Biochemist: The target is nitrogen regulatory protein P-II from Bacteroidales.

Target sequence: MKLLVVLSIKEYQERVASLLHDAGIKRFSVTDITGYKKKEENLGWFAANASNAKTNSIMLFSFVSKEIADKAITEIDSCNIETNNPFPVHAFVLDVENFSKLI

Starting minibinder: SMTIEEFRRILDNIIPAFKRFLDKELEKVKKRAPEKAEDVKEYLENVLEAFKEALERIYEQFVAENQ

Folding the sequences together gives this model.
């Protein structure tokens, strides 16, 4: 089991939700991230988004299979490239410990 | 099947893993754009807090569904 975490500016929330639905994600949590951000090009996602004081961001996450997580990452990466996104959507996957073997 | 206690342990293990990831990203910023490091640190602290709050909501939902 994997935990998919997606970080985006709030303005992209509907677009990101559509990408996750297309990957087969039926349920996900959305949480607003409080703080100031400034726009800074070519500094990497966290530096760019942390520097945009007037931009709110969101975090979406869901527990998914590896297959669905891989598909979601591929679709997000493709969307960022194809749209030349000035505020790229950032996604990463965390392993979730399997407890079925602990019984 | 997964017990409530097992699920809590999974969530508790995820938080330090996520923090380590965020700390590594902050180190990259300190090297590449040190003038932004304080702003990025503040933002990542907010990201971590939002992550913890969201995990608590997921935990509460799991407990409600499995009692």
């Amino acid at each position: 089991m994997k935990l998919l975490v997606v970080l985006s500016i709030k303005e992209y929330q509907e677009r990101v939700a559509s990408l996750l639905h297309d990957a087969g994600i039926k349920r996900f949590s959305v949480t607003d991230i409080t703080g100031y951000k400034k726009k800074e090009e070519n500094l990497g996602w966290f530096a760019a988004n942390a520097s945009n004081a007037k931009t709110n961001s969101i975090m979406l996450f869901s527990f998914v299979s590896k297959e669905i997580a891989d598909k979601a990452i591929t679709e997000i990466d493709s969307c960022n490239i194809e749209t030349n996104n000035p505020f790229p959507v950032h996604a990463f996957v965390l392993d979730v410990e399997n407890f079925s073997k602990l019984i | 099947s997964m017990t409530i206690e097992e699920f809590r342990r999974i969530l508790d293990n995820i938080i330090p893993a996520f923090k380590r990831f965020l700390d590594k990203e902050l180190e990259k910023v300190k090297k590449r754009a040190p003038e932004k490091a304080e702003d990025v640190k503040e933002y990542l602290e907010n990201v971590l807090e939002a992550f913890k709050e969201a995990l608590e909501r997921i935990y509460e939902q799991f407990v409600a569904e499995n009692q």

Every structure and outcome here is a computed prediction, not an assay measurement.

What happens with Ile14Leu and Ala17Gln, in the binder's first helix?

Structural biologist: The starting design has no reliable pose, so the old contacts are unknown. Together the mutations are predicted to strengthen binding greatly, and this variant becomes the baseline. Both new residues pack against target Leu94, while Gln17 also meets target Asp95 and hydrogen-bonds to its backbone. That bond may anchor the helix, though this step cannot apportion the credit.

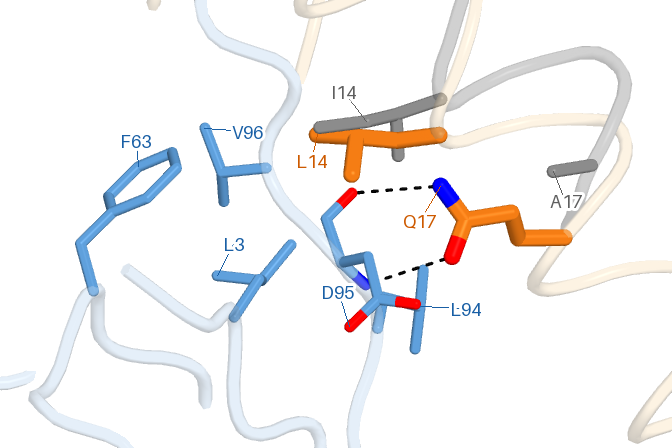
Ile14Leu and Ala17Gln near target Leu94 and Asp95, with old side chains gray, new ones orange and target residues blue. Here and below, any dashes link polar atoms that lie close in one sampled model; the text goes by what most predictions agree on, which may be fewer bonds.

Biochemist: And Glu49Lys with Phe51Val, in the second helix?

Structural biologist: Glu49 has no consistent partner, while Phe51 rests on target Leu3 and Met59. The pair is predicted to weaken binding sharply, so the baseline stays. No dependable pose emerges; valine may be too small to cover those hydrophobic strand residues.

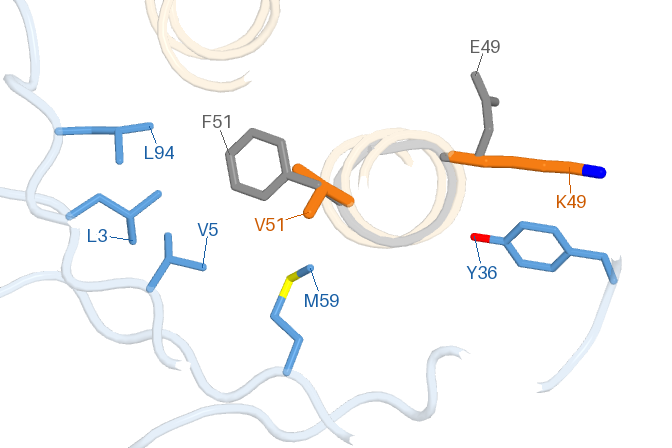
Phe51Val and Glu49Lys, overlaid on the baseline pose, with target Leu3, Tyr36 and Met59.

Biochemist: What about Glu25Asn, in the first helix?

Structural biologist: Glu25 lies against target Phe92. Predicted binding weakens. Asparagine only grazes that ring, suggesting that glutamate's extra methylene supplies useful reach.

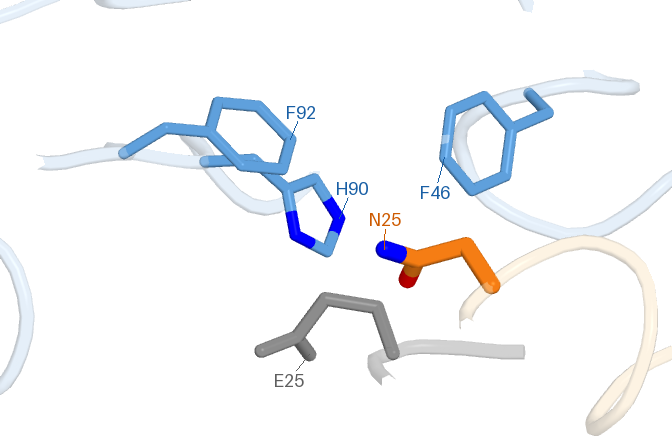
Glu25Asn beside target Phe46, His90 and Phe92.

Biochemist: How do Leu14Phe and Phe51Leu fare together?

Structural biologist: Leu14 touches target Leu94, and binder Phe51 covers target Leu3 and Met59. The swap is predicted to weaken binding greatly, and the binder's placement becomes uncertain. Overall composition is unchanged, so where the aromatic bulk sits probably matters.

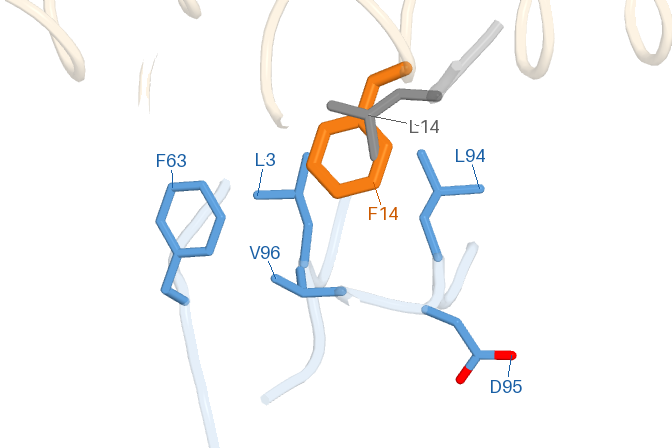
Leu14Phe among target Leu3, Phe63 and Leu94.

Biochemist: What does Leu11Ala do?

Structural biologist: Leu11, in the first helix, just brushes target Phe63. Trimming it is predicted to weaken binding. Alanine keeps no regular target contact. So little contact is lost that leucine may also be supporting the binder's own fold.

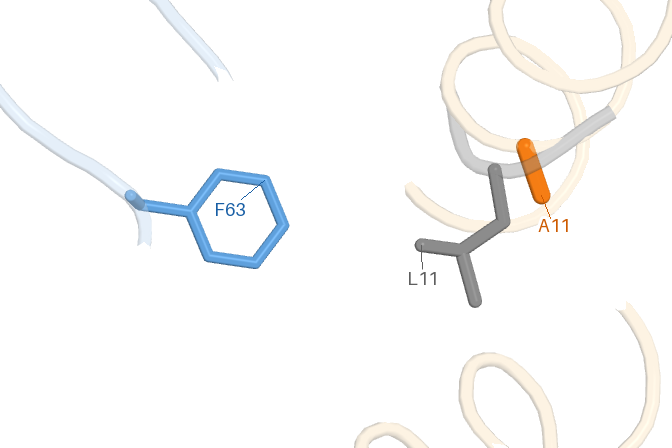
Leu11Ala with target Phe63.

Biochemist: And Glu49Gln with Ala54Pro?

Structural biologist: Glu49 has no stable contact, and Ala54, in the same helix, sits against target Phe61. Modelled binding is far weaker. Gln49 remains unengaged and Pro54 still meets Phe61, but the binder shifts. It gains contacts with target Leu3, Ile33 and Phe99, while binder Glu25, Tyr43 and Ile58 lose their packing on target Phe92, Ser57 and Phe61, respectively. Proline lacks a backbone amide hydrogen and plausibly distorts the helix.

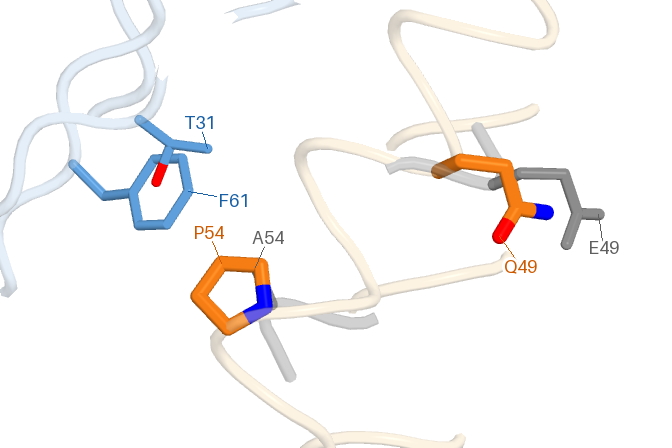
Ala54Pro and Glu49Gln near target Thr31 and Phe61, with the old binder overlaid on the new pose.

Biochemist: What comes of Asn46Lys?

Structural biologist: Asn46, in the second helix, lightly touches target Ile33. Predicted binding hardly changes, and the baseline keeps asparagine. Lysine reaches target Tyr36, while binder Tyr43 loses its packing on target Ser57, so gain and loss may cancel.

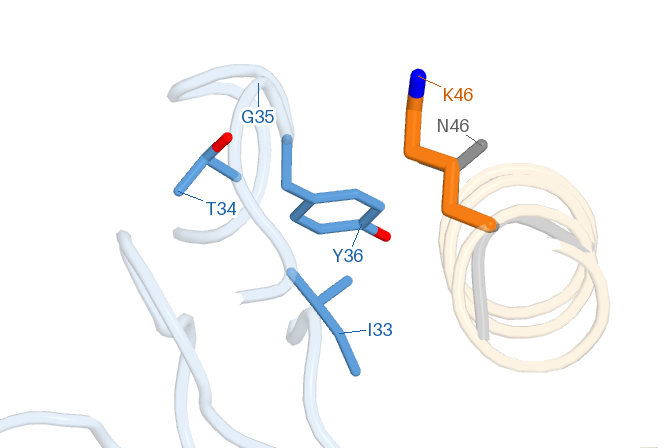
Asn46Lys near target Ile33 and Tyr36, with the old binder overlaid on the new pose.

Biochemist: And its neighbor, with Val47Thr?

Structural biologist: Val47 nestles against target Leu7 and Ile33. This mutation is predicted to weaken binding severely. Threonine keeps both contacts, and binder Tyr43 adds one with target Phe46, so contacts alone don't explain it. The likely cost is burying a hydroxyl in place of a methyl among nonpolar side chains.

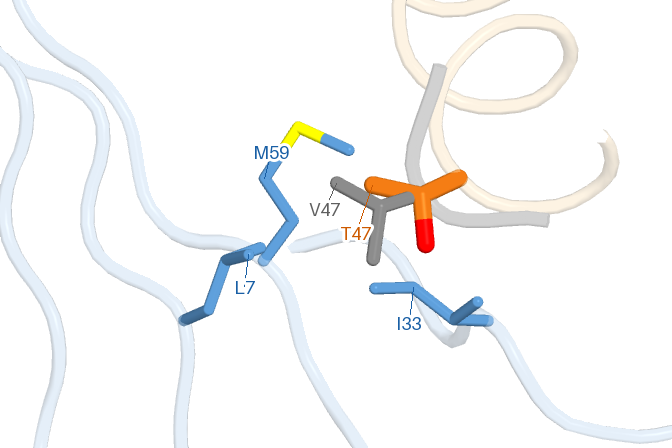
Val47Thr with target Leu7, Ile33 and Met59.

Biochemist: What about Ile10His plus Glu53Gly?

Structural biologist: Ile10, in the first helix, contacts target loop residue Phe99; Glu53, in the second, has no lasting partner. The prediction is much weaker binding, without a trustworthy pose. Histidine may suit the nonpolar contact poorly, glycine may loosen the helix, or both.

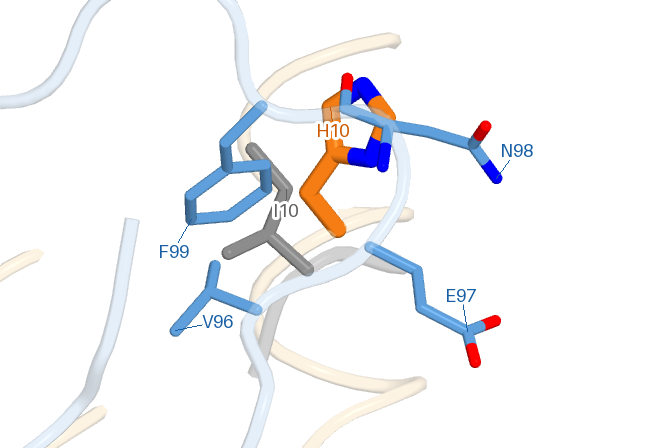
Ile10His near target Glu97 and Phe99.

Biochemist: How does Gln17Ala with Ile58Leu compare?

Structural biologist: Gln17 holds target Leu94 and Asp95, while Ile58, in the second helix, meets target Phe61 and Phe63. This step is predicted to weaken binding greatly. Ala17 loses steady contact, including the hydrogen bond, and Leu58 retains only Phe61. The binder moves, adding contacts with target Leu3, Ile33 and Phe46, while its Phe21 leaves target Leu94 and its Glu25 leaves target Phe92. Losing a polar anchor could explain that slippage.

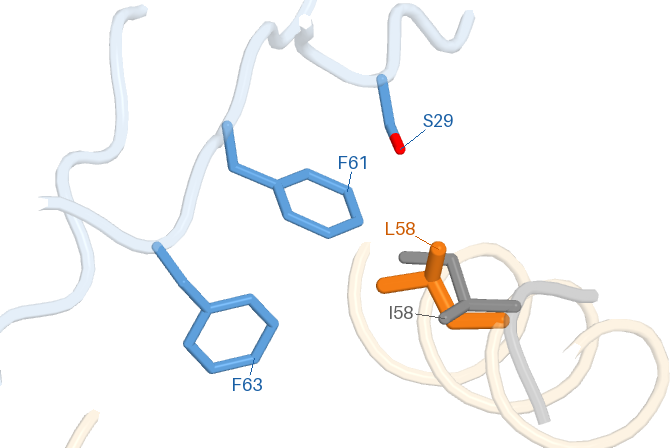
Ile58Leu with target Ser29, Phe61 and Phe63.

Biochemist: And Ile58Leu alone?

Structural biologist: Again Ile58 starts against target Phe61 and Phe63. Predicted binding is about the same, so isoleucine stays. Leucine touches both rings, and binder Ala50 picks up target Ile33. This points to Gln17Ala as the main liability in the previous step.

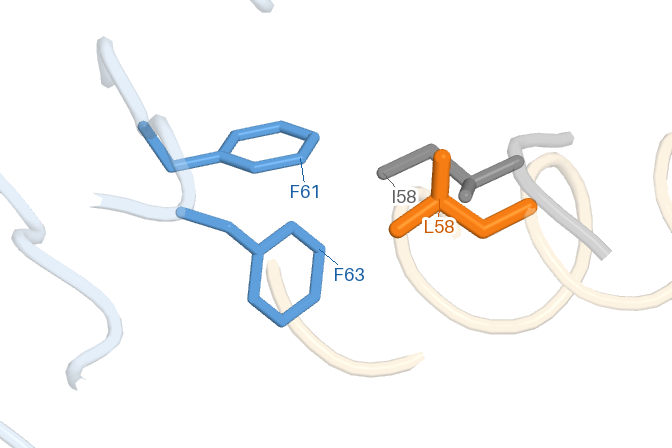
Ile58Leu beside target Phe61 and Phe63.

Biochemist: What happens with Gln17His and Tyr43His?

Structural biologist: Gln17 bonds to the backbone of target Asp95. Tyr43, in the second helix, packs against target Ser57 and hydrogen-bonds to it. Binding is predicted to weaken drastically, and no pose is convincing. Histidine can form hydrogen bonds, but probably lacks the geometry to reproduce one or both of these.

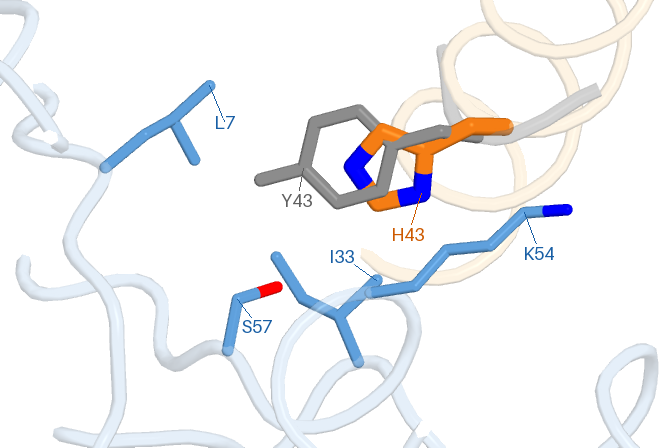
Tyr43His, overlaid on the baseline pose, with target Ile33 and Ser57.

Biochemist: What does Phe21Lys do?

Structural biologist: Phe21, in the first helix, lies across target strand residues Phe92, Val93 and Leu94. The mutation is predicted to strengthen binding and joins the baseline. Lys21 still contacts Phe92 and Leu94, presumably through its methylenes. Binder Leu22, Lys36 and Tyr43 gain contacts with target Phe92, Leu43 and Ile33, respectively. A slimmer, flexible side chain may let both helices settle better.

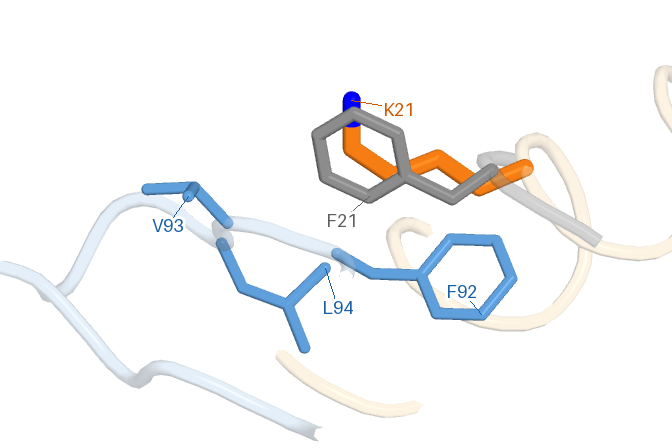
Phe21Lys alongside target Phe92, Val93 and Leu94.

Biochemist: And Gln17Val with Ala50Phe?

Structural biologist: Gln17 engages target Leu94 and Asp95; Ala50, in the second helix, skims target Asp32, Ile33 and Met59. Against the new baseline, predicted binding is far weaker. Val17 keeps only Leu94, and Phe50 leans on Ile33. Binder Asn13 loses its hydrogen bond to target Glu97, and binder Tyr43 its packing on target Ile33 and Ser57. Valine cannot replace glutamine's hydrogen bond, and the new ring may displace Tyr43; either could contribute.

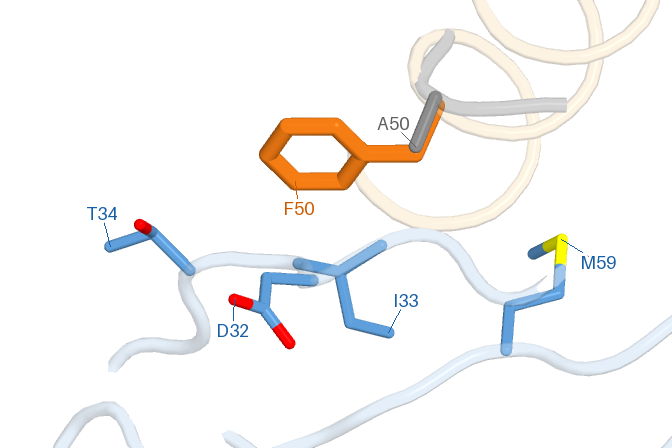
Ala50Phe near target Asp32, Ile33 and Met59.

Biochemist: What about Lys36Asp?

Structural biologist: Lys36, in the second helix, touches target loop residue Leu43. Reversing the charge leaves predicted binding essentially level, and lysine stays. Aspartate contacts target Gly44 instead, and binder Asn13 loses its bond to target Glu97. Neither that bond nor this charge appears decisive.

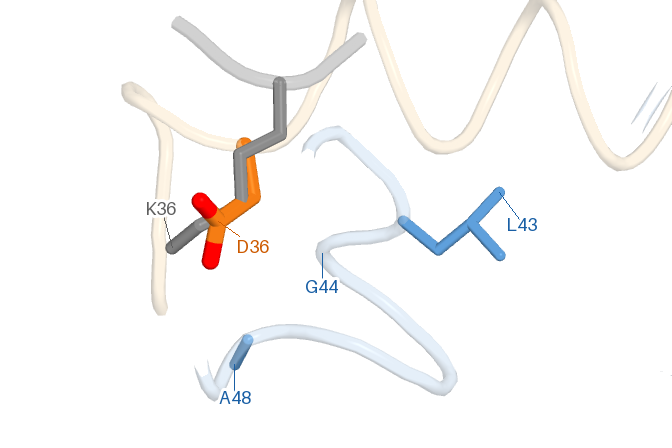
Lys36Asp beside target Leu43 and Gly44.

Biochemist: How do Leu14Met and Tyr43Phe fare?

Structural biologist: Leu14 rests on target Leu94. Binder Tyr43 contacts target Ile33, Trp45, Phe46 and Ser57, hydrogen-bonding to the serine. The pair is predicted to weaken binding and is not kept. Met14 moves to target Leu3, Phe63 and Val96, Phe43 retains only Trp45 and Ser57, and binder Lys36 leaves target Leu43. The missing hydroxyl is a plausible cause, but methionine's repacking could matter too.

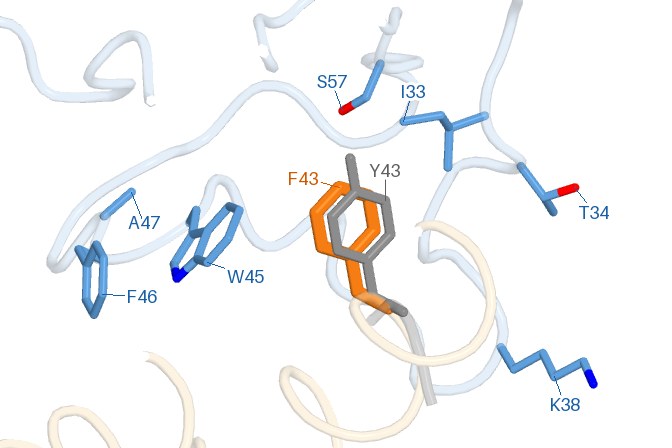
Tyr43Phe among target Ile33, Trp45, Phe46 and Ser57.

Biochemist: Which design ranks highest overall?

Structural biologist: The one carrying Ile14Leu, Ala17Gln and Phe21Lys. Its interface is confidently modelled, and it is predicted to bind far more strongly than the start.

Final sequence: SMTIEEFRRILDNLIPQFKRKLDKELEKVKKRAPEKAEDVKEYLENVLEAFKEALERIYEQFVAENQ

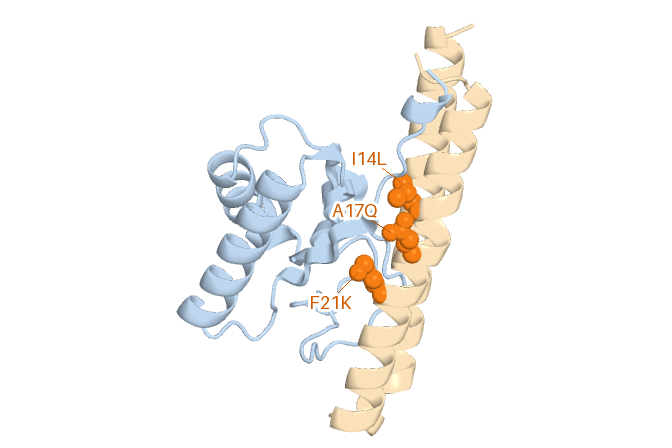
The whole final complex, with the target pale blue, the binder pale orange and side chains that differ from the start as orange spheres.

Biochemist: So what does this target want from a binder?

Structural biologist: The predictions favor well-fitted nonpolar packing across its strands, supported by hydrogen bonds. On the binder's first helix, that means Leu14 and Phe18 against target Leu94, Gln17 bonding to the backbone of target Asp95, and long, flexible Lys21 and Glu25 reaching target Phe92. Lysine is preferred to phenylalanine at position 21.

On the second helix, they favor Tyr43 joining the target's loops and Ser57, nonpolar Val47 against target Leu7 and Ile33, and aromatic Phe51 over target Leu3 and Met59. Ala54 and either isoleucine or leucine at 58 cover target Phe61, while binder positions 36 and 46 tolerate the substitutions tried.

They most directly disfavor a hydroxyl at 47 and shorter side chains at 11 or 25. Every variant replacing Gln17 also fares far worse, though each carries a second mutation. Paired mutations likewise suggest, less certainly, avoiding proline or glycine within the second helix, a smaller residue at 51, or the loss of Tyr43's hydroxyl.